# Mutating a nanobody against a glutaredoxin family protein

The target is a glutaredoxin family protein from an Actinomycetales bacterium: MVDESATQDAAAGEDVRIVLYTREDCHLCDVAFAIVEQVSLETGDEFIAVDIDYYPELRERFSDDVPVLAVDGRLVARWRFTAEMLRAALGRE

The starting nanobody, numbered sequentially along its chain: QVQLVESGGGSVQAGGSLRLSCAASGYTSSIQRIAWFRQAPGKGDERVAVISVRTGLTNYADSVKGRFTISQDNAKNTVYLQMNSLKPEDTALYYCASRELYPTDGRYTNWGQGTQVTVSS

Computed backbone of the complex, before any changes:
Amino acid sequence: MVDESATQDAAAGEDVRIVLYTREDCHLCDVAFAIVEQVSLETGDEFIAVDIDYYPELRERFSDDVPVLAVDGRLVARWRFTAEMLRAALGRE
Amino acid sequence: QVQLVESGGGSVQAGGSLRLSCAASGYTSSIQRIAWFRQAPGKGDERVAVISVRTGLTNYADSVKGRFTISQDNAKNTVYLQMNSLKPEDTALYYCASRELYPTDGRYTNWGQGTQVTVSS
Repeated sequence: MVDESATQDAAAGEDVRIVLYTREDCHLCDVAFAIVEQVSLETGDEFIAVDIDYYPELRERFSDDVPVLAVDGRLVARWRFTAEMLRAALGRE
Repeated sequence: QVQLVESGGGSVQAGGSLRLSCAASGYTSSIQRIAWFRQAPGKGDERVAVISVRTGLTNYADSVKGRFTISQDNAKNTVYLQMNSLKPEDTALYYCASRELYPTDGRYTNWGQGTQVTVSS
């Protein structure tokens, strides 16, 4: 048996399609979180939020850009976006 | 680690009401959502209600919409399920589960033991 961190059926892209990169004390991040939660609850698509300040490489990459929205591993928006933009990125128009 | 304890189950006549409580303890600041699930005899698990702890947004299964209300009291780290106009088909083991912001898979990782609701005609 191989100890795997993921299987084909549990691939992160299929189970968790949405990643929101955020930080604490960020008003735009709070607004983005509410948009992503709303869409996620409506469509059933899963998301995670990632606090970039716990990861030095993410902090260096995204500090001027948070909130950053990624769908299916692709960066689709930063700072401000709408529920409609997220639905379109998910293919849920 | 988050621990969840349900209470408030019991027996009630059809048309009646019950309020369930889901008390959370431990590292509760990491909780994204709390949901109520139910398991009736001969049926699979059904997520009947969910609340986003940070935003207050909610969602309901069609089978309970308009009759059940999920709410929270963040000062008490407790989520409630108000169940009105109960029907015999609402009879089930009800349990709550929490989902955290920062696991990578988005799954519900903490589960309560459940509280029985029995609705008699």

All structures and outcomes here come from a prediction model, not from measurement, and real binding may differ.

## 1. R99Y

R99Y, in the nanobody's CDR3, is predicted to impair binding severely. The arginine forms a salt bridge with target E46 and a hydrogen bond to the backbone of target F47. With tyrosine, the model finds no reliable placement for the nanobody, perhaps because a neutral ring cannot replace the charge pairing. The starting design remains the template for further mutations.

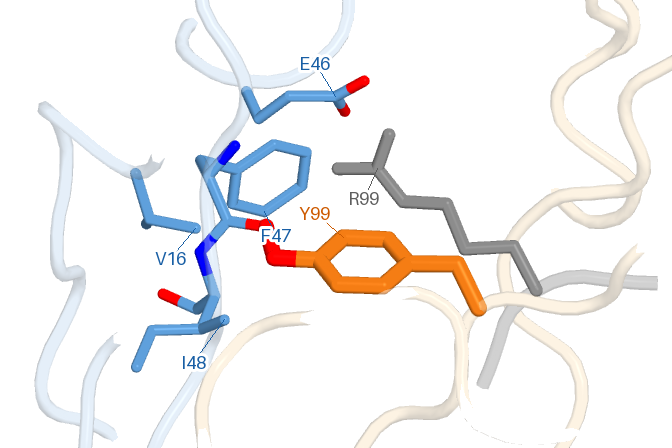
R99Y near target E46, F47 and I48, with the old side chain gray, the new one orange and target residues blue. Here and below, any dashes link polar atoms that lie close in one sampled model; the description keeps to bonds found in a majority of the models.

## 2. Q32E and L101I

This candidate combines Q32E in CDR1 with L101I in CDR3 and ranks far worse, with no dependable docking. In the template, Q32 hydrogen-bonds to target E37 and L101 rests against target F33. Glutamate could repel E37, and isoleucine's branching could spoil the fit, but the pair cannot separate these possibilities.

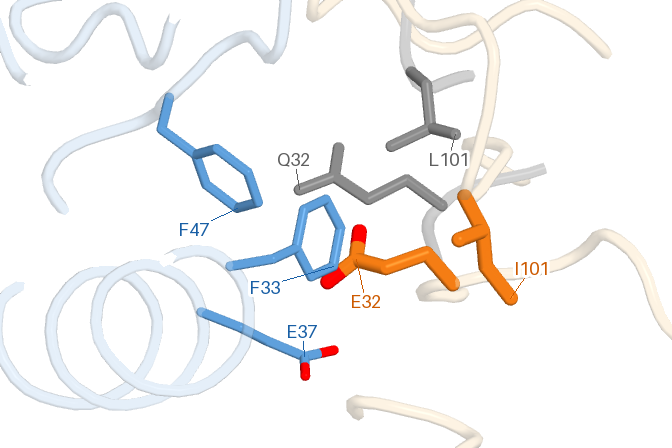
Q32E and L101I with target F33, E37 and F47.

## 3. R33K and Y102M

With R33K in CDR1 and Y102M in CDR3, computed binding drops sharply and the complex becomes uncertain. The template's R33 pairs with target E37, hydrogen-bonds to S40 and touches L41, while its Y102 lies across the target strand at A49, V50 and D51. Lysine keeps the charge with fewer hydrogen-bonding options, and methionine lacks the flat ring. Either could matter.

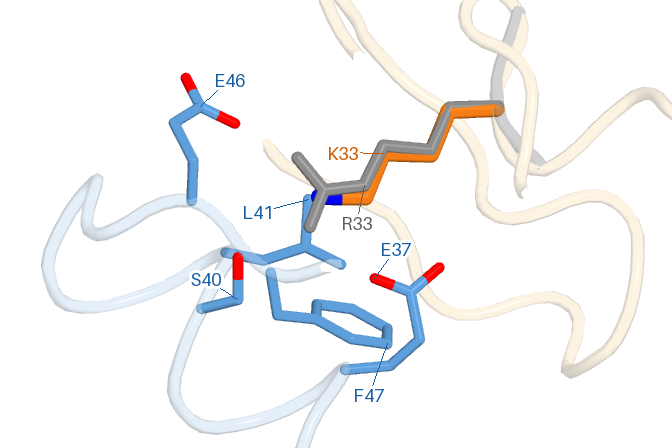
R33K, overlaid on the template's pose, with target E37, S40, L41, E46 and F47.

## 4. D105Y

D105Y in CDR3 leaves the ranking about level. The aspartate only grazes target V16, whereas tyrosine settles against target I48. The nanobody also shifts, and its R99 loses the hydrogen bond to F47. Gain and loss may cancel, and the template stays.

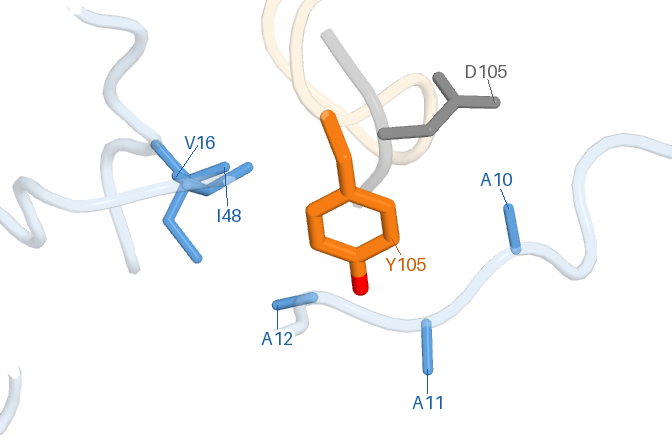
D105Y with target A10, A11, A12, V16 and I48.

## 5. R33M and P103Y

Pairing R33M with P103Y in CDR3 ranks far worse and yields no trustworthy complex. Methionine cannot reproduce arginine's salt bridge to target E37. P103 has no stable target contact to lose, though tyrosine there could crowd or reshape the loop.

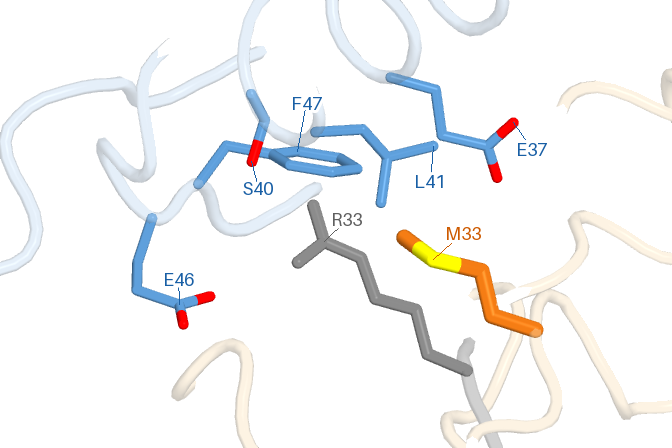
R33M with target E37, S40, L41, E46 and F47.

## 6. R33D and G106D

Computed binding falls steeply with R33D and the CDR3 mutation G106D, leaving the docking unresolved. The template's R33 pairs with target E37, and its G106 skims target V16, E46 and I48. Both mutations would put negative charge near a glutamate, so repulsion is plausible at either site.

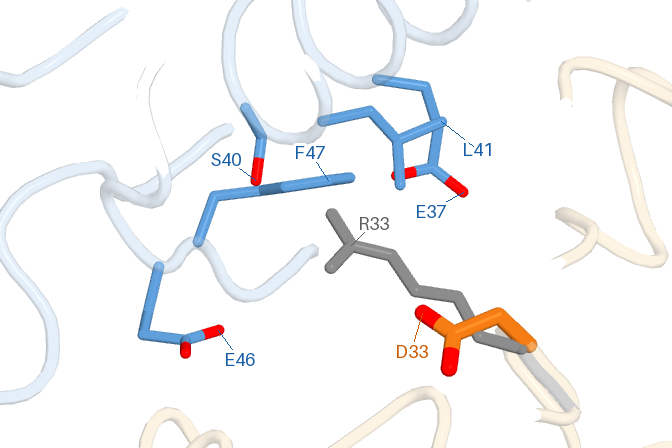
R33D, overlaid on the template's pose, with target E37, S40, L41, E46 and F47.

## 7. R54K

R54K in CDR2 makes little difference to predicted binding. Arginine forms a salt bridge with target D30 and leans on F33, while lysine holds no lasting contact. Elsewhere, the nanobody's R33 gains packing against E37, T55 loses it, and Y102 slips off target V50. The D30 bridge appears dispensable, but the mutation is not kept.

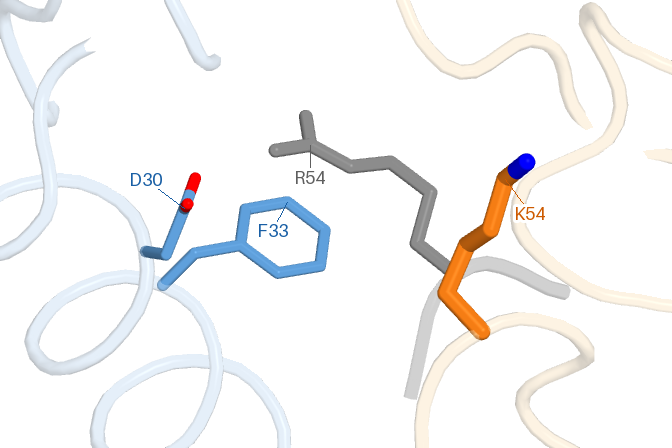
R54K with target D30 and F33.

## 8. S52N and Y102L

The candidate carrying S52N in CDR2 and Y102L ranks far worse, and the model cannot place it with confidence. The template's small S52 fits against target E37 and hydrogen-bonds to it. Asparagine may be too bulky there, or leucine may cover the target's A49–D51 strand less well than tyrosine.

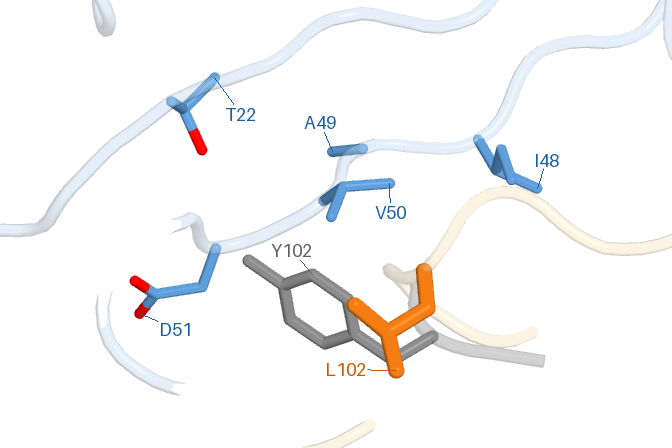
Y102L, overlaid on the template's pose, with target T22, I48, A49, V50 and D51.

## 9. R33M

On its own, R33M is predicted to impair binding badly, again with no reliable complex. This mutation would therefore suffice to explain candidate 5. Methionine could still offer a greasy surface to target L41, so the likely loss is arginine's charged tip, which engages E37 and S40.

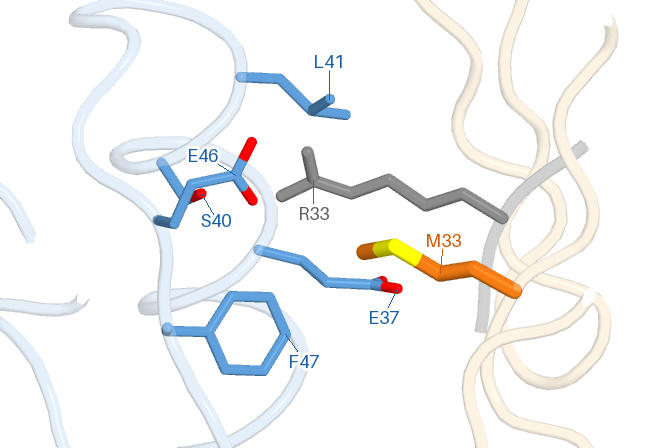
R33M beside target E37, S40, L41, E46 and F47.

## 10. Q32N and D105I

Together, Q32N and D105I send computed binding far down and leave the nanobody's position uncertain. Asparagine is shorter than glutamine and may not reach target E37. Position 105, which only brushes target V16 in the template, tolerated tyrosine. That casts suspicion on Q32N without clearing isoleucine.

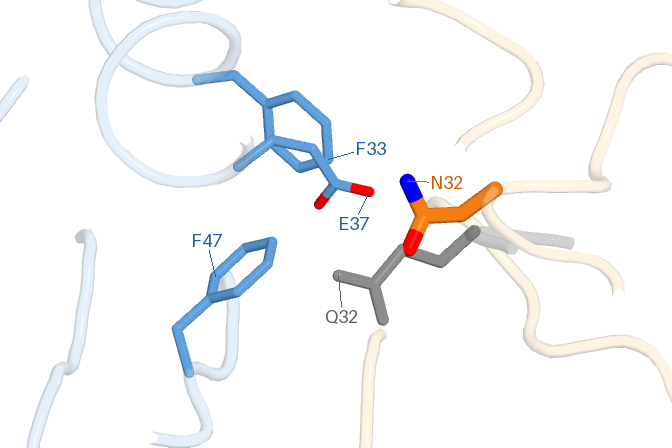
Q32N with target F33, E37 and F47.

## 11. P103S

P103S is predicted to improve binding greatly. Proline makes no consistent target contact, and serine only just reaches I48, but other nanobody residues gain. Y102 now hydrogen-bonds to target E24, Q32 rests against F33, and R33 fits against E37. Removing proline's backbone constraint may let CDR3 seat better. This candidate becomes the template.

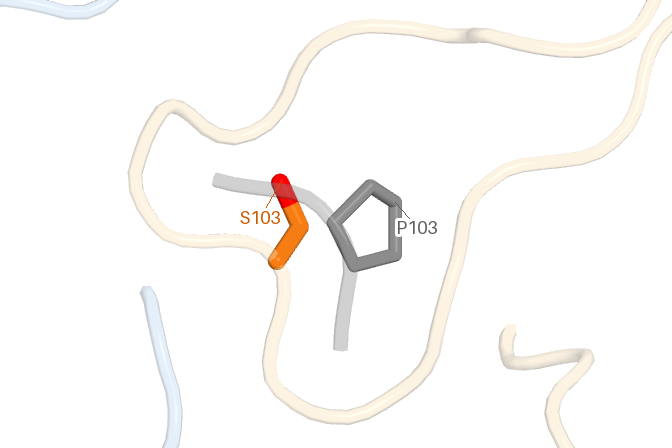
P103S, with no target residue close enough to be drawn.

## 12. L57I and R99K

Adding L57I in CDR2 and R99K ranks better. Leucine touches E37 and Q38 on the target helix, while isoleucine lies against A34, Q38 and L41, a more hydrophobic setting that may suit it. Lysine keeps the salt bridge to target E46, though not the F47 hydrogen bond, and the nanobody's Q32 gains packing against E37. Neither mutation can take sole credit, and both join the template.

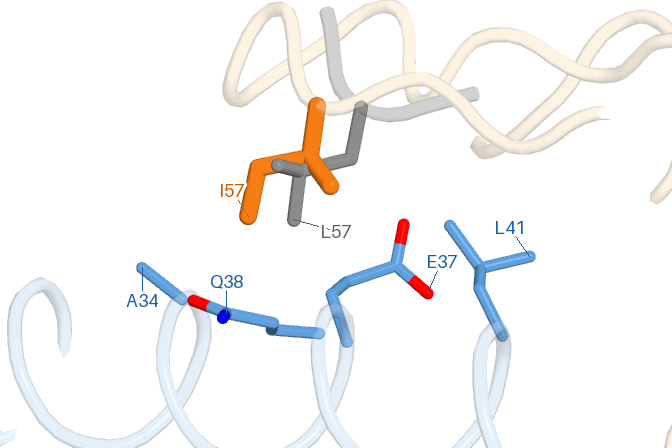
L57I with target A34, E37, Q38 and L41.

## 13. L101F and Y102L

Computed binding goes down with L101F and Y102L. Phenylalanine fails to keep leucine's contact with target F33. Leucine at 102 only grazes target A49, giving up tyrosine's coverage of the strand and its hydrogen bond to E24. Both losses could contribute, and the template is unchanged.

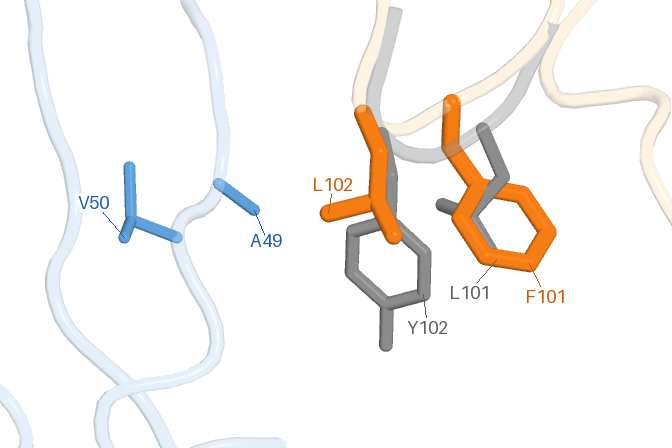
L101F and Y102L with target A49 and V50, the old binder overlaid on the new pose.

## 14. T55M

T55M in CDR2 ranks worse. Methionine touches target F33 and A34 just as threonine does, so the local contacts do not explain the result. The nanobody's Y102 does lose its hydrogen bond to E24, suggesting that the longer side chain disturbs the fit farther away.

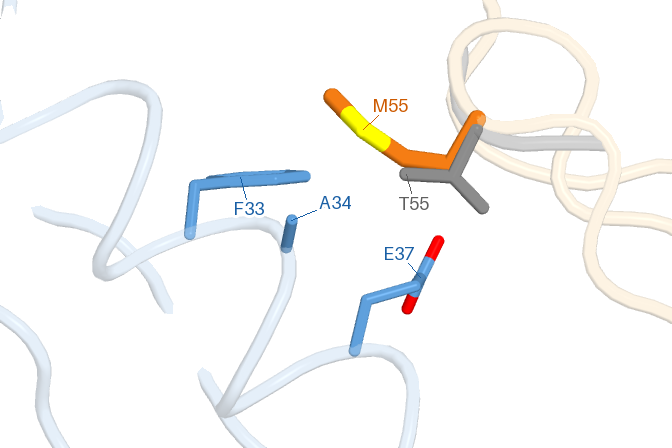
T55M with target F33, A34 and E37, the old binder overlaid on the new pose.

## 15. K99Y

K99Y is predicted to impair binding. Tyrosine hydrogen-bonds to the target's F47 backbone but gives up the E46 salt bridge. The nanobody's I57 gains packing against E37, while Q32 loses it and Y102 lets go of E24. Together with candidate 1, this suggests that positive charge matters more here than the backbone bond. Lysine stays.

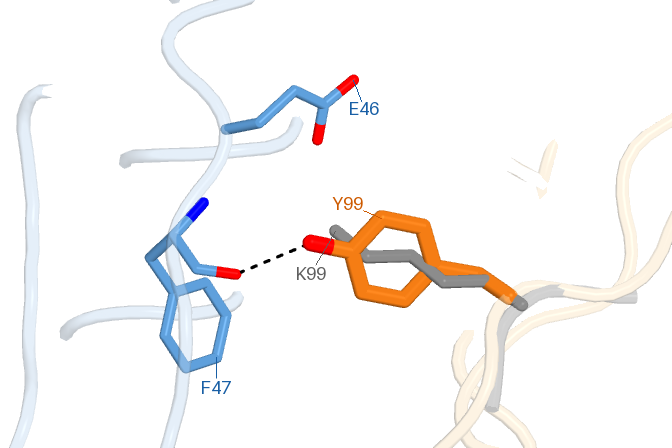
K99Y with target E46 and F47.

## 16. G106A

With G106A, computed binding goes up. Glycine only skims target V16 and E46–I48, whereas alanine's methyl group sits against E46. The nanobody's R54 also gains a salt bridge to target E24, although Q32 loses its packing against E37. Alanine may fill a small gap or steady the loop, and it is kept.

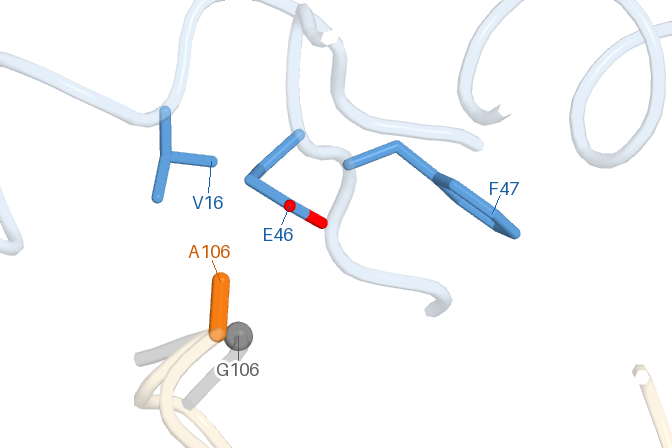
G106A with target V16, E46 and F47.

## What this target wants

The best design carries L57I, R99K, P103S and G106A. It ranks far better than the start and has a confidently predicted interface.

Its sequence is: QVQLVESGGGSVQAGGSLRLSCAASGYTSSIQRIAWFRQAPGKGDERVAVISVRTGITNYADSVKGRFTISQDNAKNTVYLQMNSLKPEDTALYYCASKELYSTDARYTNWGQGTQVTVSS

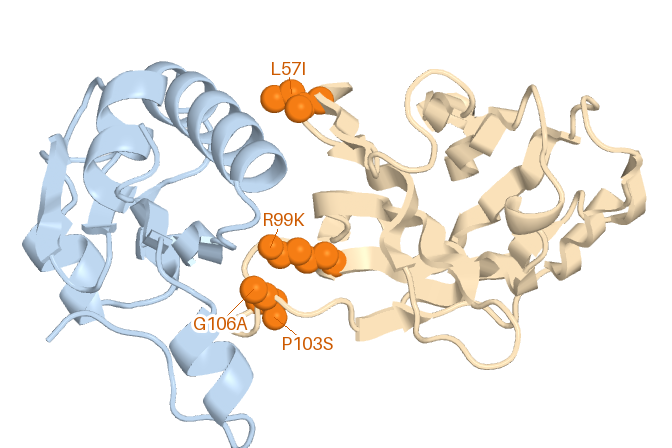
The final complex, with the target pale blue, the nanobody pale orange and the mutated side chains as orange spheres.

The predictions favor positive charges and hydrogen-bond donors facing the target's glutamates. Keep the nanobody's R33, which pairs with both E37 and E46 in the final model, and lysine or arginine at 99 for E46. Nanobody Q32 and S52 also hydrogen-bond to E37, and Y102 links E24 to the A49–D51 strand. Keeping these three is prudent, though they were only replaced in double mutants.

Along the target helix, the models favor modest side chains for packing: the nanobody's T55 and L101 against F33, and V50 and I57 against L41. In CDR3, they prefer serine to proline at 103 and alanine to glycine at 106. Positions 54 and 105 each tolerate a substitution in the starting design.

Avoid methionine at 33 or 55 and tyrosine at 99, each predicted to impair binding on its own. New acidic residues near target E37 or E46 also look risky, though that evidence comes only from paired mutations.